# Designing a minibinder for 4a-hydroxytetrahydrobiopterin dehydratase

The target is 4a-hydroxytetrahydrobiopterin dehydratase from Burkholderiales.

Target sequence: MKLQPTDVQLAMTSLTGWTLDTHAQHHTPCLSKSWALPSFEAAVTRFNQIAQLAQAQDHHPEVLSSYTQLQVRIWTHDAAGLTHKDFTLAQAIDQLSTTP

Starting binder: GSEKFGKANGERARKLRKLIIEHPDVFKRLAKELRKSKESSDKKIEIARKELKKNGVDIEKELGLKDEEKENYLGIIVTHLMNSKFLKAVLKSR

Predicted complex (target, then binder):
């Protein structure tokens, strides 16, 4: 179910480099993170890694890919907001950054 | 800080810290399993509930979670346990 604002704040503390935004098109809270990768191939690799996580969790982000720039936005459509599913996906994405 | 909005969460956070300190190996194994698992968030919550209960920790009862809070708060705990720095910080504070 949709997280209350205080729960969102607590869950945000488990993440690195994510911001709490309002999606301009959907008008819902969303988690947002961006990367400037060192090459187009690195951006494609990161996108594919994120896609695999999303598929495994059956929870899919909005992804914007522009050359070496990659942006991800995560929210739960049927809750019109944030749920634990959004934070579990975001945390798995954070694990990509810390794993050699 | 913002203690006003975190008072109830502060008490639950203290209880959670106490449980981790009392069951360090259980929480370490659970965190490793949660980070390794590719399962959905709902499945990770079930993993956490089952593993803790199997080892004598009824997390929902210990934290006083109401029925409508259980899934959301366990999801927050799962997300924190997946963060590799969380348990290290809690156990160092002992």
């Amino acid at each position: 179910m949709k997280l209350q604002p205080t729960d969102v704040q607590l869950a945000m503390t488990s993440l690195t480099g994510w911001t709490l935004d309002t999606h301009a098109q959907h008008h819902t809270p969303c988690l947002s993170k961006s990367w400037a990768l060192p090459s187009f191939e690195a951006a494609v690799t990161r996108f594919n890694q994120i896609a695999q996580l999303a598929q495994a969790q059956d929870h899919h982000p909005e992804v914007l890919s522009s050359y070496t720039q990659l942006q991800v936005r995560i929210w739960t459509h049927d809750a019109a907001g944030l749920t634990h599913k959004d934070f579990t996906l975001a945390q798995a994405i954070d694990q990509l950054s810390t794993t050699p | 800080g913002s203690e006003k909005f975190g008072k109830a969460n502060g008490e639950r956070a203290r209880k959670l810290r106490k449980l981790i300190i009392e069951h360090p190996d259980v929480f370490k194994r659970l965190a490793k399993e949660l980070r390794k698992s590719k399962e959905s968030s709902d499945k990770k919550i079930e993993i956490a509930r089952k593993e803790l209960k199997k080892n004598g920790v009824d997390i929902e009862k210990e934290l006083g979670l109401k029925d409508e809070e259980k899934e959301n708060y366990l999801g927050i705990i799962v997300t924190h346990l997946m963060n590799s720095k969380f348990l290290k910080a809690v156990l160092k504070s002992r």

Every structure and outcome here comes from computational prediction, not from laboratory measurement.

## Step 1

Q: What does p.Met82Lys/p.Asn83Lys do to the starting binder, our first baseline?

A: The modelled interface deteriorates sharply. In helix 6, binder Met82 lies against target Thr88, Gln91 and Ala92, its backbone hydrogen-bonded to Gln95, whereas lysine only grazes Gln91. Binder loop residue 83 keeps touching target Ser14 but loses its hydrogen bond. Lost nonpolar packing is a plausible cause.

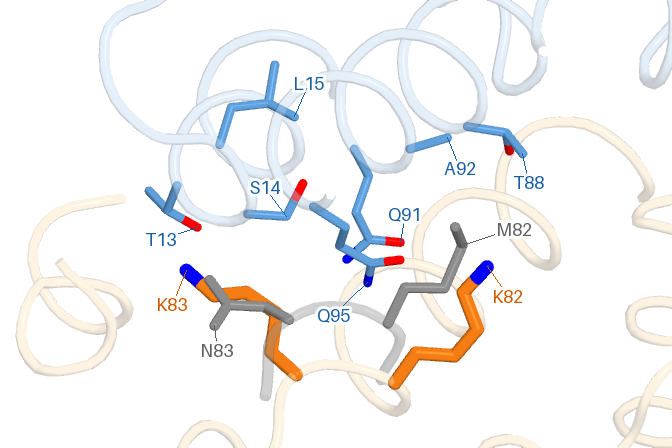
Binder p.Met82Lys/p.Asn83Lys, with old side chains gray, new ones orange and target residues, including Ser14, Thr88 and Gln91, blue. In every panel, a dashed line is a polar contact in that particular model; some don't hold up in repeat predictions, and the text doesn't count them.

## Step 2

Q: How does p.Asn9Arg, in helix 1, fare?

A: Predicted affinity is much lower. The asparagine brushes target Asp7 and Leu10, while arginine finds no lasting partner. A nearby opposite charge does not guarantee a salt bridge.

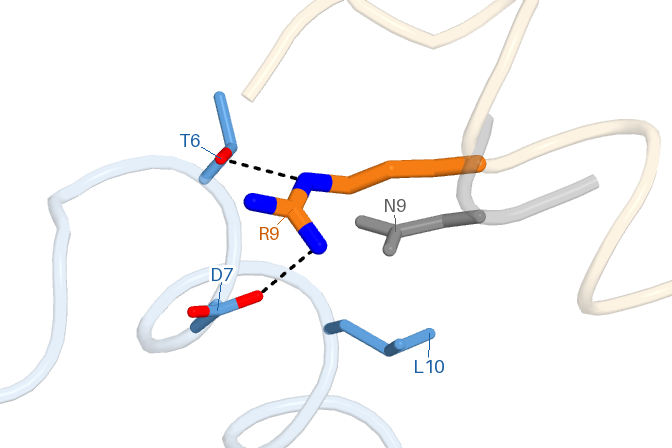
Binder p.Asn9Arg beside target Thr6, Asp7 and Leu10.

## Step 3

Q: What follows from p.Ser41Asp/p.Asp42Lys in helix 4?

A: The pair is predicted to impair binding severely, and the binder cannot be placed reliably. In the baseline, Ser41 hydrogen-bonds to target His84 and Thr88, while binder Asp42 bonds to His84 and forms a salt bridge with target Lys85. Reversing that charge may turn attraction into repulsion, though neither substitution is tested alone.

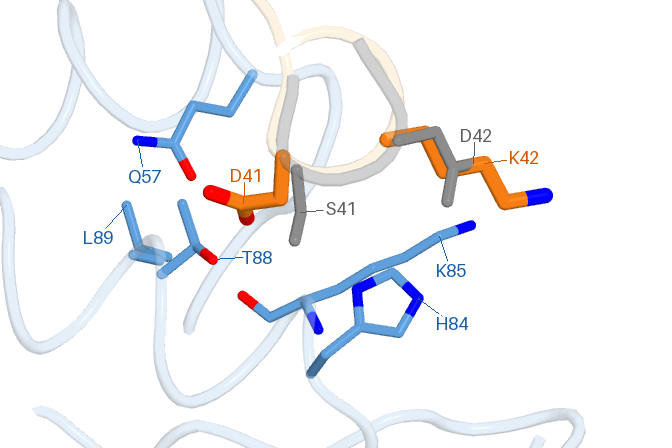
Binder p.Ser41Asp/p.Asp42Lys laid onto the baseline pose, near target His84, Lys85 and Thr88.

## Step 4

Q: What is the effect of p.Ser40Tyr/p.Lys44Trp/p.Thr79Tyr/p.Asn83His?

A: The modelled interface deteriorates greatly, leaving no trustworthy arrangement. The original residues meet target Gln57, Thr88, Phe87 and Ser14, respectively. Each replacement brings a ring, and their combined bulk may not fit.

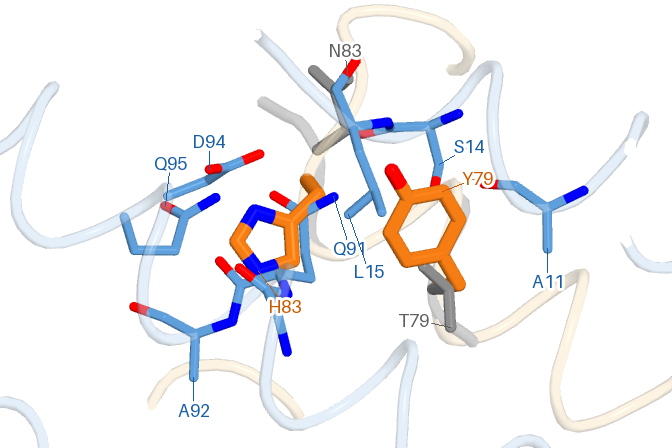
Binder p.Thr79Tyr/p.Asn83His laid onto the baseline pose, near target Ala11, Ser14 and Gln91.

## Step 5

Q: How does the design respond to p.Arg35His/p.Glu39Met, in helix 3 and the following loop?

A: Predicted affinity is far lower. Before and after, binder position 35 only skims target Gln95, and position 39 only skims target Gln57. The contacts do not explain the drop.

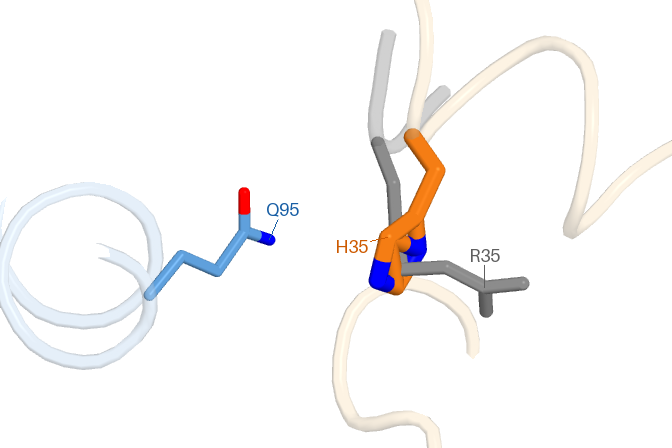
Binder p.Arg35His beside target Gln95.

## Step 6

Q: What happens with p.Asn9Tyr/p.Ser41Gln/p.Met82Lys/p.Asn83Lys?

A: The set is predicted to impair binding, and the binder shifts. Its Tyr9 settles against target Gln9, Leu10 and Thr13. However, binder Gln41 keeps only target Thr88, giving up His84 and Lys85, and binder Lys82 trades methionine's broad contact for a hydrogen bond to target Gln91. The setback is smaller than with the lysines alone in step 1, perhaps because tyrosine compensates.

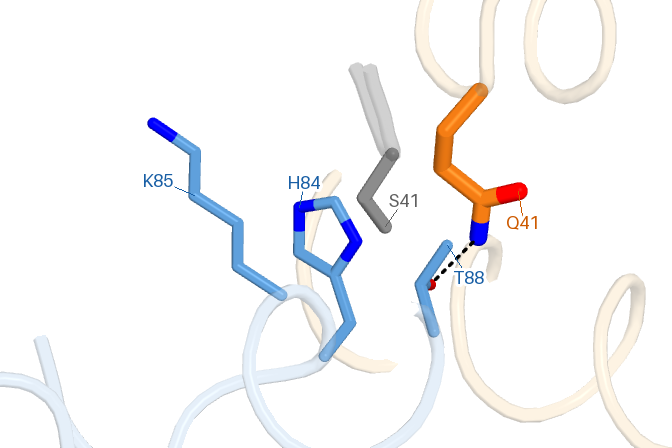
Binder p.Ser41Gln beside target His84, Lys85 and Thr88.

## Step 7

Q: Where does p.Glu71Ile/p.Met82Arg, in helix 6, lead?

A: To much lower predicted affinity and an uncertain placement. Isoleucine's side chain cannot reproduce the hydrogen bond from binder Glu71 to target His84, and arginine puts a charge where methionine rests on target Thr88, Gln91 and Ala92. Either could be responsible.

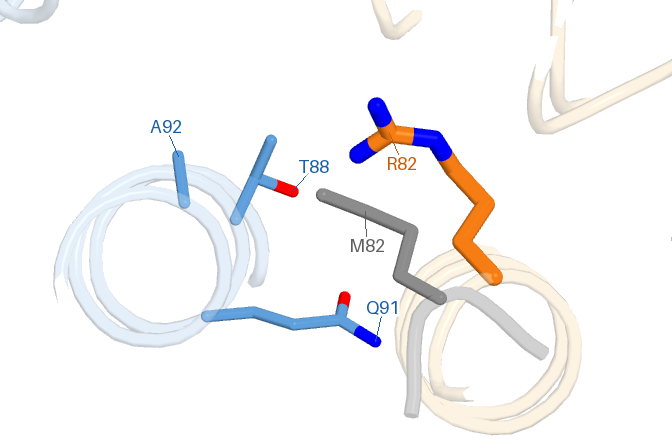
Binder p.Met82Arg beside target Thr88, Gln91 and Ala92.

## Step 8

Q: What does p.Asp67Glu do in helix 6?

A: The modelled interface deteriorates badly, and the binder's position becomes unreliable. Binder Asp67 has no persistent contact with the target and the charge is unchanged, so the contacts offer no explanation.

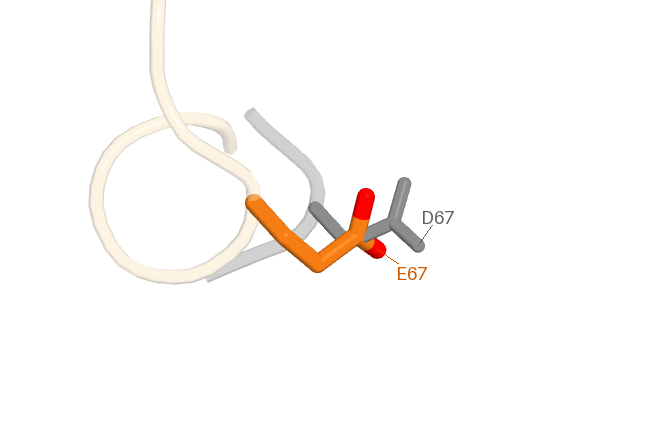
Binder p.Asp67Glu, with no target residue close enough to draw.

## Step 9

Q: How does p.Asn9Tyr/p.Thr79Leu/p.Asn83Lys/p.Lys92Ala fare?

A: Predicted affinity is higher, and this variant becomes the baseline. Binder Tyr9 covers target Gln9, Leu10 and Thr13. In helix 6, Leu79 keeps threonine's contact with target Phe87, adds Thr88 and Gln91, and bonds to Gln91 through its own backbone. Binder Lys83 gives up the bond to target Ser14 and leans on Gln91, while binder position 92, in helix 7, stays out of the interface.

Broader packing by tyrosine and leucine is a likely reason, but no substitution is isolated. Binder Arg12 also gains a salt bridge with target Asp7, although that appears in steps 1 and 6 too.

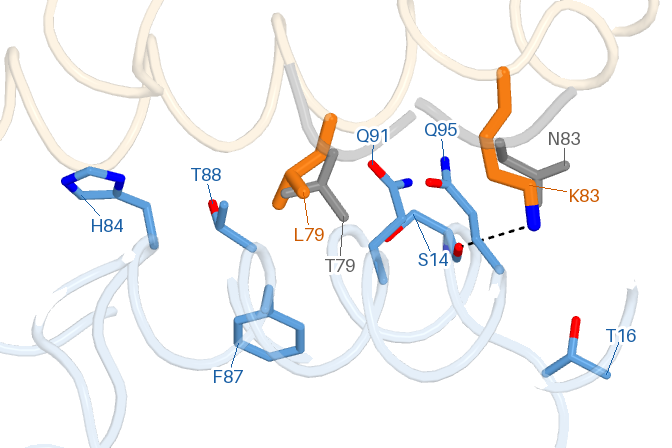
Binder p.Thr79Leu/p.Asn83Lys near target Ser14, Phe87, Thr88 and Gln91.

## Step 10

Q: What comes of p.Tyr9His/p.Leu79Val?

A: A large deterioration of the modelled interface. Binder His9 hydrogen-bonds to the backbone of target Leu10 but no longer covers Gln9 or Thr13. Binder Val79 retains target Phe87 and the bond to Gln91, yet loses the packing against Thr88 and Gln91. Both side chains are smaller, suggesting that reach matters.

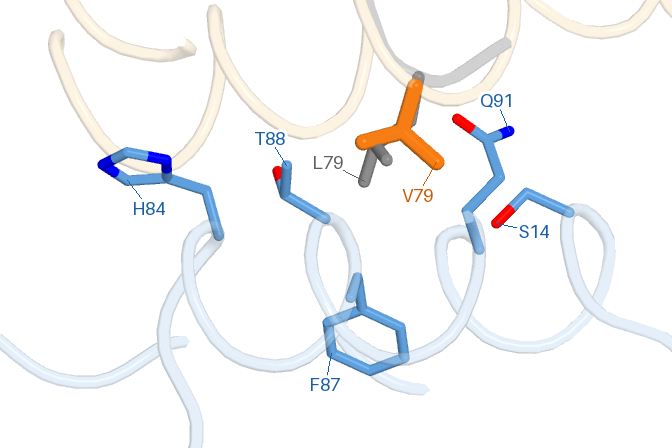
Binder p.Leu79Val near target Phe87, Thr88 and Gln91.

## Step 11

Q: What is the result of p.Ile45Ser in helix 4?

A: It is predicted to impair binding strongly. Only a light touch on target His84 disappears, which seems too little to account for this. Isoleucine may also support the binder's own fold in a way that small, polar serine cannot.

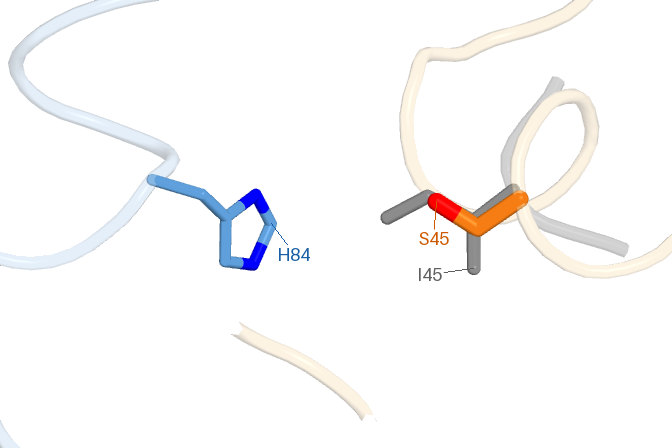
Binder p.Ile45Ser beside target His84.

## Step 12

Q: How does p.Asn72Trp, in helix 6, affect the design?

A: Predicted affinity is far lower, with no dependable binding position. Binder Asn72 hydrogen-bonds to the backbones of target Met1 and His84 while nestling against Leu3 and Thr83. Tryptophan is probably too large for this niche, and it lacks the amide that links these target segments.

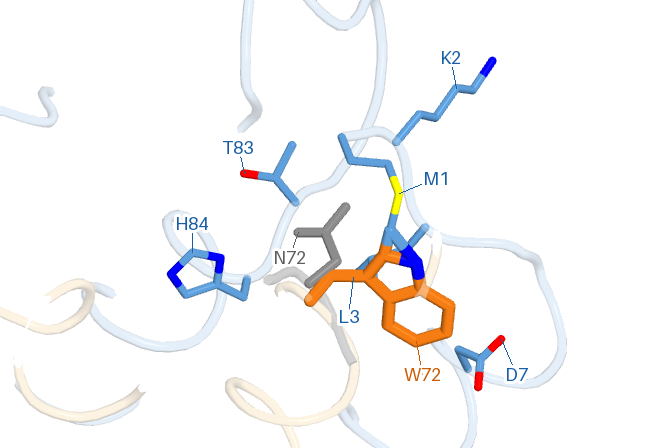
Binder p.Asn72Trp near target Met1, Leu3, Thr83 and His84.

## Step 13

Q: What about p.Lys28Leu/p.Lys85Ser, in binder helices 3 and 7?

A: The modelled interface improves, and both substitutions join the baseline. Neither position holds a stable target contact before or after, and binder Lys83 even lets go of target Gln91. The contacts leave the gain unexplained; an effect on the binder's fold or charge is possible.

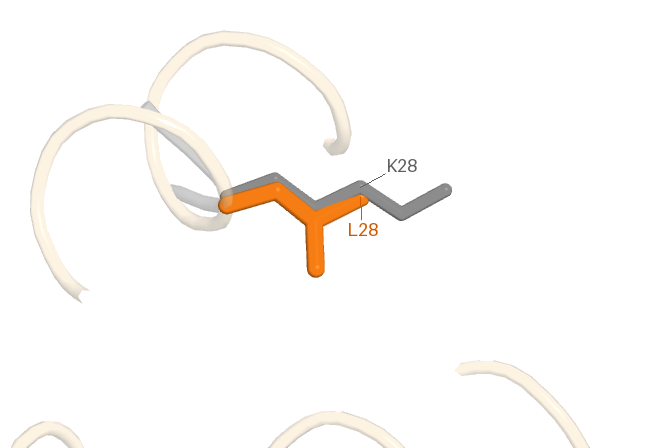
Binder p.Lys28Leu, with no target residue near enough to show.

## Step 14

Q: What does p.Ser41Arg/p.Tyr73Phe bring?

A: Much lower predicted affinity, despite added contacts. Where serine only grazes target Thr88, arginine presses against it and bonds to Gln91. In helix 6, binder Phe73 keeps target Asp7 and adds Leu10. Meanwhile, binder Leu79 loses target Thr88 and binder His80 loses target Thr13, so the new contacts may displace more useful ones.

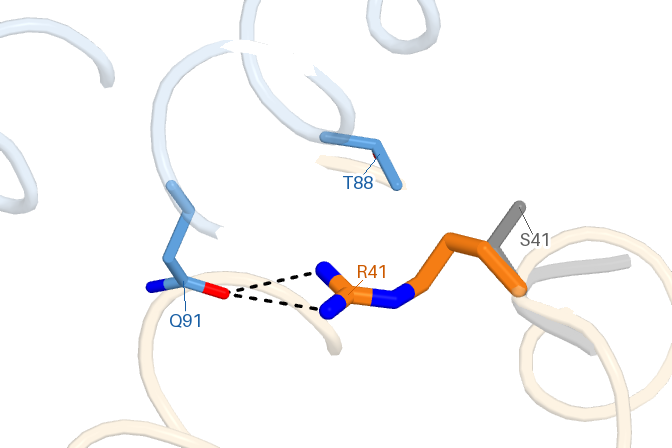
Binder p.Ser41Arg beside target Thr88 and Gln91.

## Step 15

Q: How does p.Glu69Ile, in helix 6, turn out?

A: The modelled interface deteriorates markedly. A faint contact with target Gln4 vanishes, and nearby binder Glu71 loses both its hydrogen bond and its packing with target His84. That indirect loss may be the greater cost.

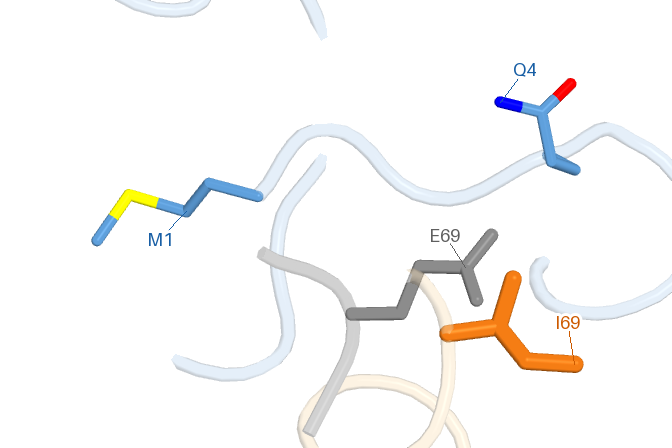
Binder p.Glu69Ile beside target Met1 and Gln4.

## Step 16

Q: What follows from p.Tyr9Leu/p.Glu69Leu/p.Tyr73Leu/p.Lys83Gln?

A: Together they are predicted to impair binding greatly. Binder Leu69 reaches target Met1, binder Leu73 retains target Asp7, and binder Gln83 adds a bond to the backbone of target Ser14. But binder Leu9 covers only target Leu10, and binder Glu71 again loses its bond to target His84. These losses echo steps 10 and 15 and may outweigh the gains.

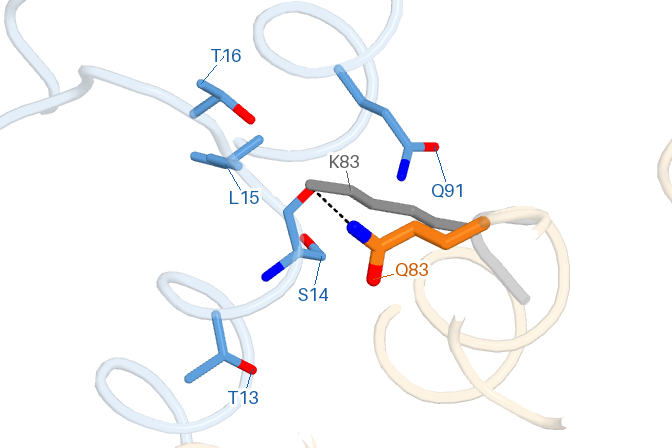
Binder p.Lys83Gln near target Ser14, Thr16 and Gln91.

## Step 17

Q: What does p.His80Leu do in helix 6?

A: It is predicted to improve binding and enters the baseline. Histidine touches target Leu10, Thr13 and Ser14 and bonds to the Leu10 backbone, whereas leucine simply rests on Leu10. A nonpolar partner may suit that target side chain better, avoiding the cost of stripping water from a polar ring.

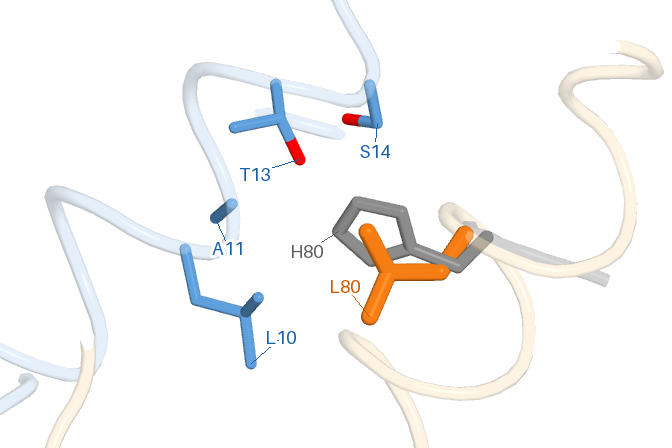
Binder p.His80Leu beside target Leu10, Ala11, Thr13 and Ser14.

## What this target wants from a binder

The best design, from step 17, has far higher predicted affinity than the start and a confidently modelled interface. It carries p.Asn9Tyr/p.Lys28Leu/p.Thr79Leu/p.His80Leu/p.Asn83Lys/p.Lys85Ser/p.Lys92Ala.

Final binder: GSEKFGKAYGERARKLRKLIIEHPDVFLRLAKELRKSKESSDKKIEIARKELKKNGVDIEKELGLKDEEKENYLGIIVLLLMKSSFLKAVLASR

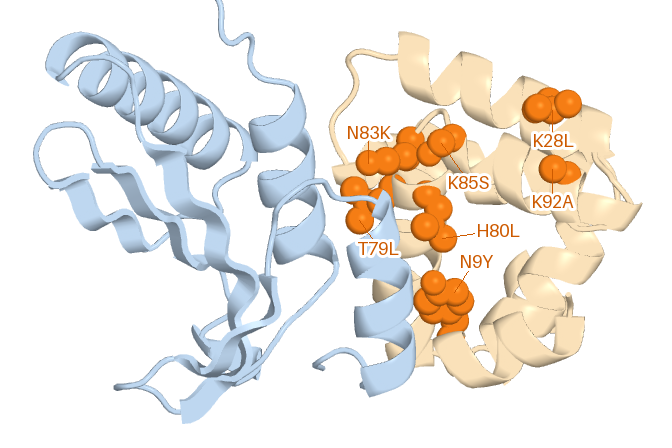
The final complex, with the target pale blue, the binder pale orange and side chains that differ from the start as orange spheres.

The predictions favor largely nonpolar packing around target Leu10 and Phe87, supplied mainly by binder helix 6. Its Ile76 lies across target Leu3, Asp7, Leu10 and Ala11, its Leu80 meets Leu10, and its Leu79 spans target Phe87, Thr88 and Gln91. From helix 1, a tyrosine at binder position 9 covers target Gln9, Leu10 and Thr13.

Around this patch, they favor keeping specific polar partners: a compact amide at binder position 72 for the backbones of target Met1 and His84, and glutamate at binder position 71 for His84. Binder Tyr73 rests on target Asp7, and binder Lys83 touches target Ser14 and bonds to Thr16.

They disfavor tryptophan at binder position 72, serine at 45, arginine at 9 and isoleucine at 69. Combinations that shrink binder Tyr9 or Leu79, put a positive charge at 42 or 82, or replace Ser41 also lower predicted affinity, though individual blame is uncertain. Extra contacts alone are a poor guide, and positions outside the interface can move the prediction either way.